A tryptophan on a helix, with a serine, an aspartate and a glutamine close by, was the most distinctive residue of the surface examined here. It belonged to the target, a HAD family hydrolase from Pseudomonadota.

Target sequence: MTIQAVIFDAFGTLMKIQDGSHPYRQLMKIGKAHGRRPRPDDASFLMKSAITLTQAAAHLGITASPEQLSTLETVLADEIAAAEAYPDGLKAVKLLQEQGIRIGVCSNLAFPYRQAVLRCYPTLDAYAFSCDLGVMKPEPAIYSWVCDQLGASPTASWMVGDSQRCDRDGPTAVGIRGFFVDRTCNNGDCPELVTFARKVLATAP

The binder was an antibody Fv with a heavy chain (HC) and a light chain (LC), each numbered sequentially rather than by an antibody convention.

Starting design: VH: QVQLVQSGAEVKKPGASVKVSCKASGYTFTDHGIHWVRQAPGQGLEWMGYIWPKYGITKYNEKFKGKATMTSDTSASTAYMELSSLRSDDTAVYYCARATPRRNLAFDYWGQGTTVTVSS VL: DIVMTQSPSTLSASVGDRVTITCKASQSVIYGVAWYQQKPGKAPKLLISDRGTLQSGVPSRFSGSGSGTEFTLTISSLQPDDFATYFCQQHDISLFTFGQGTKLEIK

The two are predicted to dock like this:
């Protein structure tokens, strides 16, 4: 069996956010201070919508001053700018691309964070961002969409990420083989992405 | 031959709605996104959004959220765009267009356009 | 959102001229830009896809170049059929922005 494509999760897998400022959490705290009760679907709304933090405040009915919103937009911009690729992620992508394997990203993220992924990994073959598509992992449609963009069969595609639910188990619904990377406890299918890339390359005859 | 054939011109009053169709042929309908682009009289092109017909996944330009609704009927190989609460500044030609595959995300085939006129 | 600004807005030229149309992005684009030709009453036609790839059936006098924030469409020797409006378009994967257009008129 020949692997045609590899799909990576972004944050926690290919790259990390170094600044723990949490601007969307701060926005929700402002809403709570003005009587807004958190909703179960707040996070999924943010991750399924192509809107700025300021637009998100309006859509969520959060009362915030222009100064508060400007401050949060600055915090968000700084967090995005500080995000960086894992060195093993850059190496894994390079190794796979050199062997003609098509590379995609599949990520649940709020719209502004797209910039960090595109800056750190600008040459990939497909990017499945939940905020662009209006669907999230582990919904089957997001996996099928990224395979279609890669021009690859799900059964000839492997996926890796730091979520067992979204990156290992979820892809199986469409026939993609999923792998769990665990950088912290070494309790995953791989401890880092070069090891995963070597597994991909060793599978083809 | 790839072909996108749109429904005919429409004249509407303010407050009405309109639904434009775009029938695709000559390719596998579910393999490509269908985009909608408007052009007001004497103006440039403005991207409105897209639909991926296989799953009904949609993405809207924020300007058109709540105004436009994009749907498809896979069995008929037809995409639809509905505009609600029409105003005179919604007067435009509306195009459907097919996206190129993979990294070539340009619009390689276009419908002939549907003129929507909103007058009081 | 990325804003695409074309220059000039209108260009007058004669058959045989070399013309250049510029498209500036407000921030770097990843895949480059596509270029379209539109004649009055007609749908746009794709001339050049990503990274300067010429579409099948488009004359070789059309070429695209550029990277980052600045892109150009060049017509090396203008023909009567080339008088039209030209648009650039960027794609940030699933967000799409057109320039405002450049009308190319006969002098």
């Amino acid at each position: 069996m020949t692997i045609q494509a590899v799909i990576f999760d972004a944050f926690g897998t290919l790259m990390k956010i170094q600044d723990g400022s949490h601007p969307y959490r701060q926005l929700m705290k402002i809403g709570k201070a003005h009587g807004r009760r958190p909703r179960p679907d707040d996070a999924s709304f943010l991750m399924k919508s192509a809107i700025t933090l300021t637009q998100a405040a309006a859509h969520l009915g959060i009362t915030a001053s222009p100064e508060q919103l400007s401050t949060l937009e600055t915090v968000l911009a700084d967090e995005i700018a500080a995000a960086e690729a894992y060195p093993d992620g850059l190496k894994a992508v390079k190794l796979l691309q050199e062997q003609g394997i098509r590379i995609g990203v599949c990520s649940n993220l709020a719209f502004p964070y797209r910039q960090a992924v595109l800056r750190c990994y600008p040459t990939l073959d497909a990017y499945a961002f939940s905020c662009d598509l209006g669907v999230m992992k582990p919904e089957p449609a997001i996996y099928s969409w990224v395979c279609d963009q890669l021009g690859a069969s799900p059964t000839a595609s492997w996926m890796v990420g730091d979520s067992q639910r979204c990156d290992r188990d979820g892809p199986t619904a469409v026939g993609i083989r999923g792998f769990f990377v665990d950088r912290t406890c070494n309790n995953g299918d791989c401890p880092e992405l070069v090891t995963f890339a070597r597994k991909v390359l060793a599978t083809a005859p | 031959q790839v072909q996108l054939v749109q429904s005919g011109a429409e004249v509407k009053k303010p407050g009405a709605s309109v639904k434009v169709s775009c029938k695709a042929s000559g390719y596998t309908f579910t393999d490509h996104g269908i985009h909608w682009v408007r052009q007001a009289p004497g103006q440039g092109l403005e991207w409105m959004g897209y639909i991926w017909p296989k799953y009904g996944i949609t993405k809207y330009n924020e300007k058109f959220k709540g105004k436009a609704t994009m749907t498809s009927d896979t069995s008929a190989s037809t995409a639809y765009m509905e505009l609600s609460s029409l105003r005179s500044d919604d007067t435009a030609v509306y195009y459907c267009a097919r996206a190129t595959p993979r990294r070539n995300l340009a619009f390689d085939y276009w419908g002939q356009g549907t003129t929507v006129t909103v007058s009081s | 959102d990325i804003v695409m600004t074309q220059s000039p807005s209108t260009l007058s030229a004669s058959v045989g001229d070399r013309v250049t149309i510029t498209c500036k992005a407000s921030q770097s684009v990843i895949y480059g830009v596509a270029w379209y030709q539109q004649k009055p009453g007609k749908a746009p036609k794709l001339l050049i896809s990503d990274r300067g790839t010429l579409q099948s059936g488009v004359p070789s006098r059309f070429s695209g170049s550029g990277s980052g924030t600045e892109f150009t469409l060049t017509i090396s020797s203008l023909q009567p059929d080339d008088f039209a409006t030209y648009f650039c378009q960027q794609h940030d994967i699933s967000l799409f922005t057109f320039g405002q257009g450049t009308k190319l008129e006969i002098k």

Every structure and binding outcome below was computed, and none was measured. Each trial altered the best design so far, called the current lead. The first lead was the starting design, which could not be placed reliably on the target.

## Trial 1: HC K59E

With HC K59E, affinity for the target was predicted to decrease. The change reversed a charge in CDR-H2, but neither version had a dependable pose, so contacts could not explain the loss. HC K59 was kept.

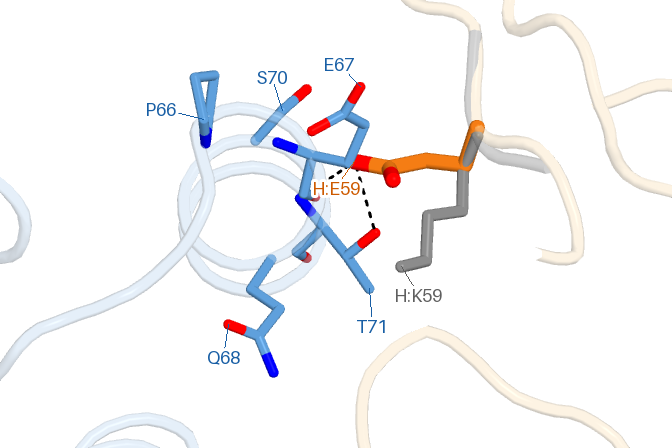
HC K59E near target E67, Q68 and S70, with the old binder laid onto the new pose, the old side chain gray, the new one orange and target residues blue. Only one of the repeated predictions is pictured each time, with dashes for its possible hydrogen bonds; the description keeps to bonds found in a majority of the models.

## Trial 2: LC L95H

For LC L95H against the target, the computed verdict was no appreciable effect. The variant did settle into a pose, with this CDR-L3 histidine against target A50 and F111, but those contacts brought no advantage. The change was not carried forward.

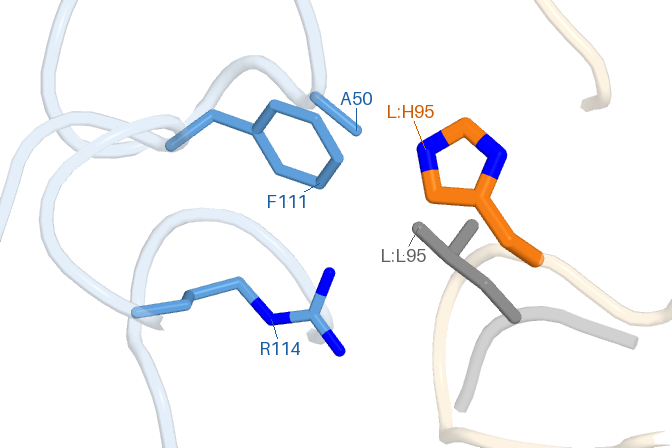
LC L95H with target A50, F111 and R114.

## Trial 3: HC I57K

As long as HC I57K was included, the binder was expected to underperform the current lead. A branched hydrocarbon in CDR-H2 became a long, charged side chain. With no trustworthy pose before or after, the cause remained open, and HC I57 stayed.

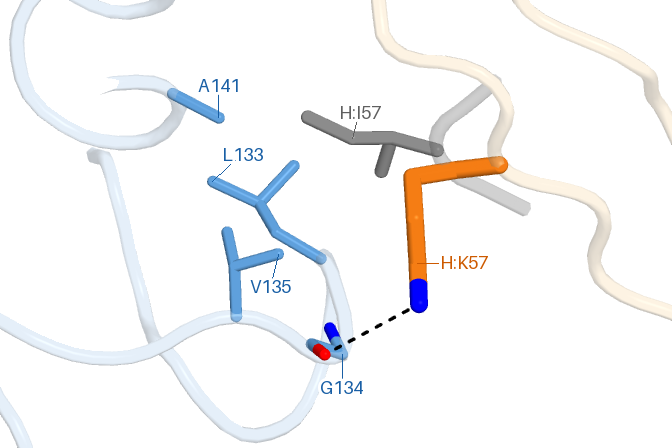
HC I57K with target L133, V135 and A141.

## Trial 4: HC Y55Q

Versus the current lead, HC Y55Q was predicted to bind far better. Where the tyrosine version had no clear placement, the glutamine in CDR-H2 lay against target A141, S144 and W145 and hydrogen-bonded to S144 and D148. An amide can both donate and accept hydrogen bonds, which probably suited the serine and aspartate a helical turn apart. This variant became the current lead.

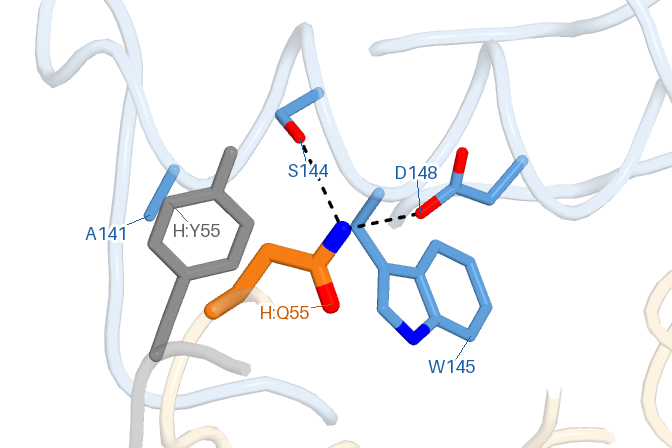
HC Y55Q with target A141, S144, W145 and D148.

## Trial 5: HC I57N+R102H

What HC I57N+R102H did to modelled binding, relative to the current lead, was reduce it sharply. HC I57 had rested on target L133 and W145. HC R102, in CDR-H3, had formed a salt bridge with target D125 while touching the target's own like-charged R102.

The variant had no reliable pose. Losing either the hydrophobic contact or the salt bridge could have been responsible, but the changes were not tested separately. Both were dropped.

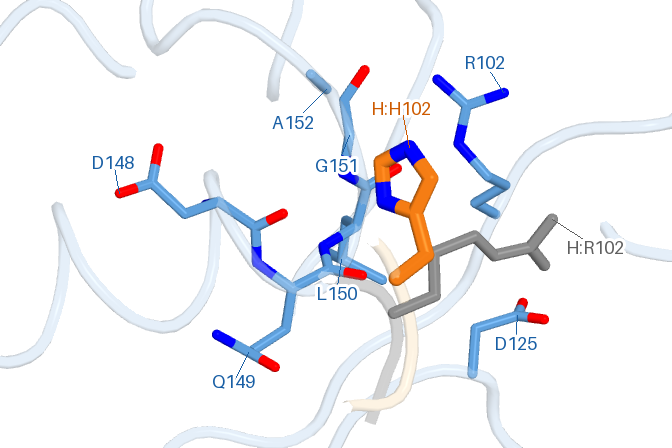
HC R102H, with the variant laid onto the earlier design's pose, near target R102, D125 and Q149.

## Trial 6: HC G33S

In silico, HC G33S lowered affinity for the target. Neither residue at this CDR-H1 position made a consistent target contact. Elsewhere, HC Q55 lost its contact with target A141, LC I30 with target P122, and LC Y31 with target Y127, while LC D92 gained a backbone hydrogen bond to target R114. Adding a side chain may have disturbed the fit indirectly. The glycine was retained.

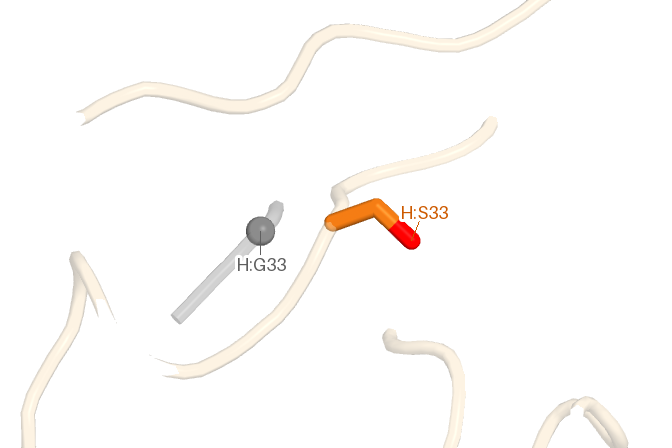
HC G33S, with no target residue close enough to be drawn.

## Trial 7: HC Q55W

With HC Q55W, predicted affinity fell steeply. The glutamine had fitted against the target helix and hydrogen-bonded to S144 and D148, whereas the tryptophan variant could not be placed with confidence. The indole was probably too bulky and could not reproduce the amide's bonding. HC Q55 stayed.

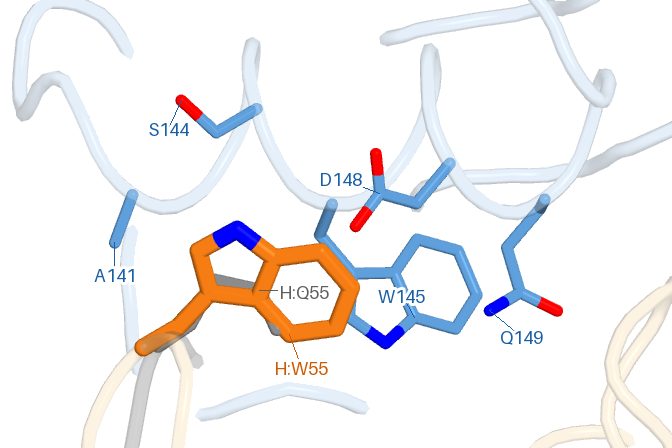
HC Q55W with target A141, S144, W145 and D148.

## Trial 8: HC W52Y+L105F

For HC W52Y+L105F against the target, the prediction was strongly favorable. In CDR-H2, HC W52 had touched target W145 and Q149, and the tyrosine kept only W145. In CDR-H3, HC L105 had made no lasting contact, but the phenylalanine reached target W145.

HC P101 also gained contact with target Q149, and hydrogen bonds involving backbone atoms formed between HC R102 and target Q149 and between HC K59 and target D132. Packing was lost between HC R103 and target D125, LC I30 and target P122, and LC I93 and target Y127. The new rings may have fitted better around the target tryptophan, although neither change could be credited alone. Both entered the current lead.

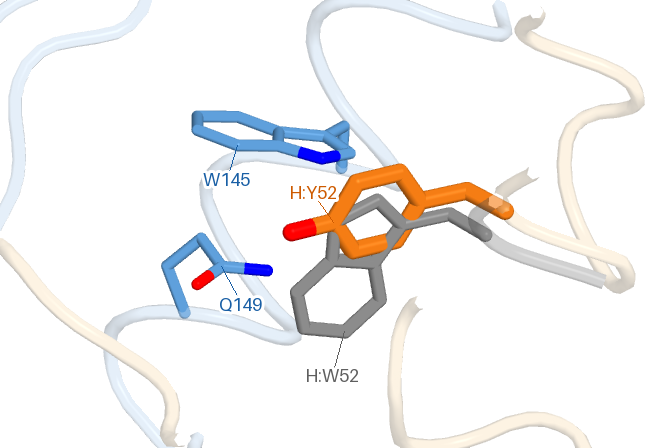
HC W52Y with target W145 and Q149.

## Trial 9: HC R102F

As long as it carried HC R102F, the binder was expected to outbind the current lead. The arginine had lain against target D125, near the positive charge of target R102. The phenylalanine instead leaned on target W145 and Q149 and preserved the backbone hydrogen bond to Q149.

The pose shifted, bringing HC R103 against target L150 and R102, so a like-charge pairing persisted. HC D31 moved away from the like-charged target D148, HC K54 lost packing on that aspartate, and HC K59 lost its bond to target D132. A neutral side chain may have let CDR-H3 settle more comfortably, though the rearrangement blurred the cause. The change was carried forward.

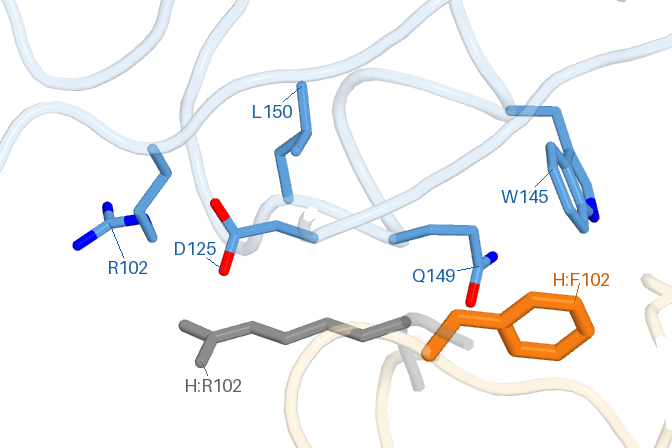
HC R102F with target R102, D125, W145 and Q149.

## Trial 10: HC F102Q

Versus the current lead, HC F102Q was predicted to bind about equally well. The glutamine gave up target W145 but touched target A126, hydrogen-bonded to the backbone of target Y127 and kept the packing and backbone bond with target Q149. LC D92 gained a salt bridge to target R114. An aromatic ring therefore seemed optional here, with polar contacts able to compensate. The lead kept HC F102.

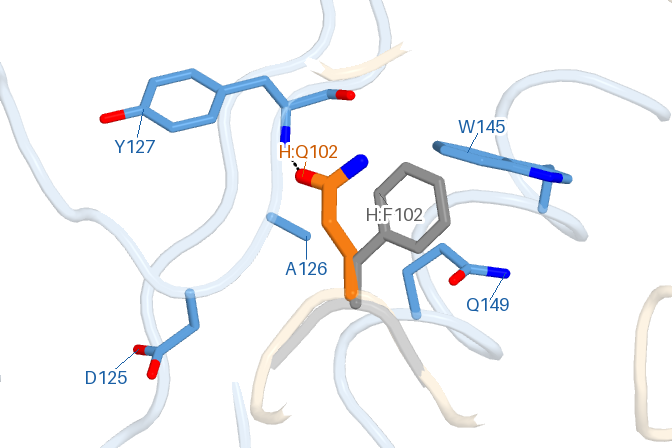
HC F102Q with target A126, Y127, W145 and Q149.

## Trial 11: HC Q55Y

What the reversion HC Q55Y did to computed binding was weaken it greatly. The tyrosine still touched target A141 and S144 and hydrogen-bonded to S144, but lost the contact with W145 and the bond to D148. Packing also lapsed between HC I57 and target V135, HC F102 and target Q149, and HC R103 and target L150.

New polar links from HC R103 to target Q149 and from LC D92 to target R114 did not make up the difference. As with tryptophan, a large ring seemed unable to replace the amide. The change was discarded.

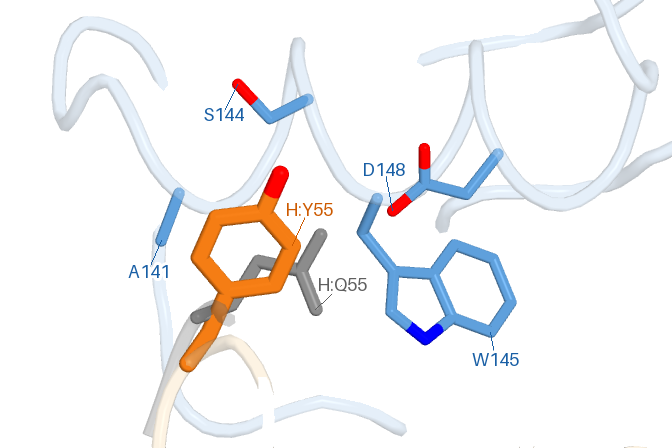
HC Q55Y with target A141, S144, W145 and D148.

## Trial 12: HC K54S

In silico, HC K54S lowered affinity by a large margin. The CDR-H2 lysine had formed a salt bridge with target D148, whereas the serine only grazed S144 and D148. HC P101 also lost contact with target Q149, and HC R103 with target L150, although LC D92 again paired with target R114. The missing charge pair at the helix was the likeliest cause, and HC K54 remained.

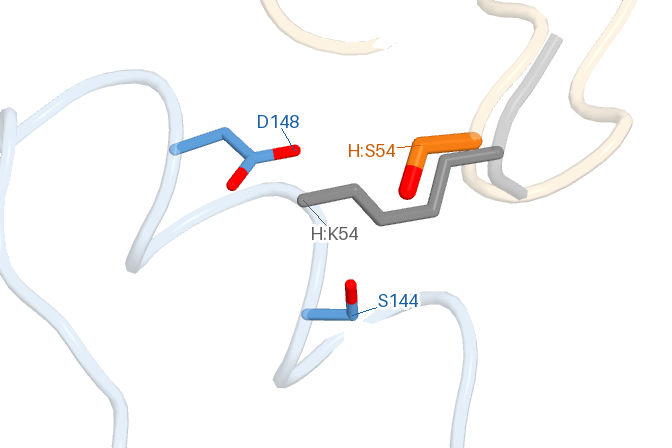
HC K54S with target S144 and D148.

## Trial 13: LC I30L

With LC I30L, affinity was predicted to stay about the same. Both isomers rested against target L118 from CDR-L1, suggesting that this hydrophobic contact tolerated either branching pattern. The salt bridge from LC D92 to target R114 reappeared without evident benefit. The current lead was unchanged.

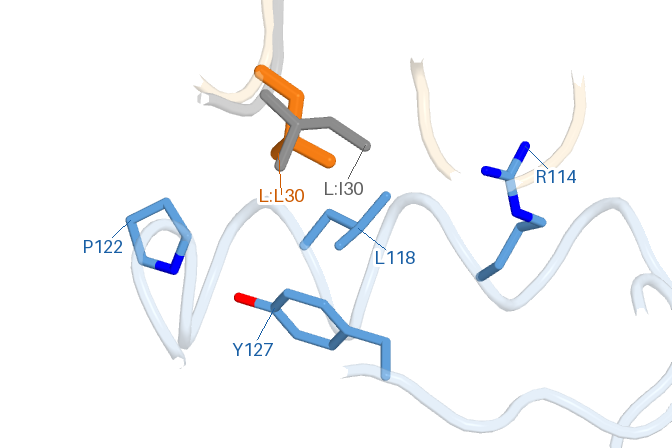
LC I30L with target R114, L118, P122 and Y127.

## Trial 14: HC I57F

For HC I57F against the target, the prediction was strongly unfavorable. The phenylalanine kept the isoleucine's contacts with target L133, V135 and W145 and added A141, so the contacts alone did not explain the loss. A rigid ring may have fitted the patch less well than a compact, branched chain. HC I57 was kept.

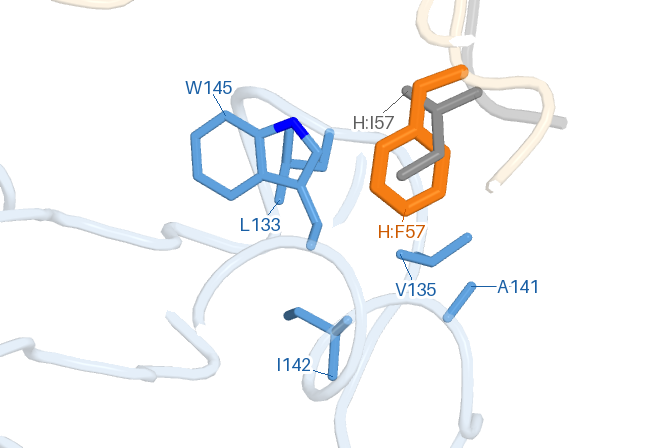
HC I57F with target L133, V135, A141 and W145.

## The resulting design

The best design was that of trial 9, carrying HC W52Y+Y55Q+R102F+L105F with an unchanged LC. It had a confidently modelled interface and was predicted to bind far better than the start.

Final sequence: VH: QVQLVQSGAEVKKPGASVKVSCKASGYTFTDHGIHWVRQAPGQGLEWMGYIYPKQGITKYNEKFKGKATMTSDTSASTAYMELSSLRSDDTAVYYCARATPFRNFAFDYWGQGTTVTVSS VL: DIVMTQSPSTLSASVGDRVTITCKASQSVIYGVAWYQQKPGKAPKLLISDRGTLQSGVPSRFSGSGSGTEFTLTISSLQPDDFATYFCQQHDISLFTFGQGTKLEIK

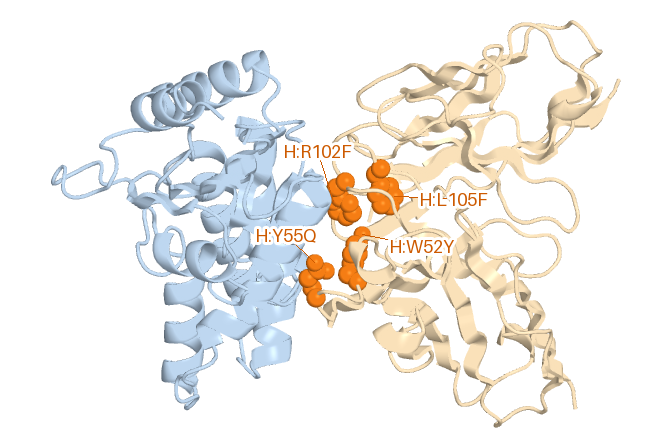
The whole final complex, with the target pale blue, the binder pale orange and the side chains that differ from the start as orange spheres.

## What the predictions favored

The predictions favored a CDR-H2 matched to the target helix around W145. That meant glutamine at HC 55 to hydrogen-bond with target S144 and D148, lysine at HC 54 to pair with D148, and isoleucine at HC 57 to cover target L133, V135 and W145. HC Y52 and F105 were favored as a pair, though of these only Y52 retained a steady contact with target W145 in the final pose.

In CDR-H3, phenylalanine and glutamine served about equally at HC 102, each with a backbone bond to target Q149. HC P101 also touched Q149, and HC R103 bonded backbone to backbone with target D125 and Q149.

On the LC, either isoleucine or leucine at position 30 suited target L118. LC Y31 met target L124 and Y127, LC D92 bonded to target R114, LC I93 lay on target Y127, F129 and D132, and LC S94 hydrogen-bonded to D132. Those positions were never varied, so their preferences remained unknown.

The predictions disfavored large aromatics at HC 55, phenylalanine or lysine at HC 57, serine at HC 54 or HC 33 and, in the starting design, glutamate at HC 59. Extra contacts did not by themselves improve predicted binding, which appeared to depend more on side chains of suitable size and polarity around target W145 and D148.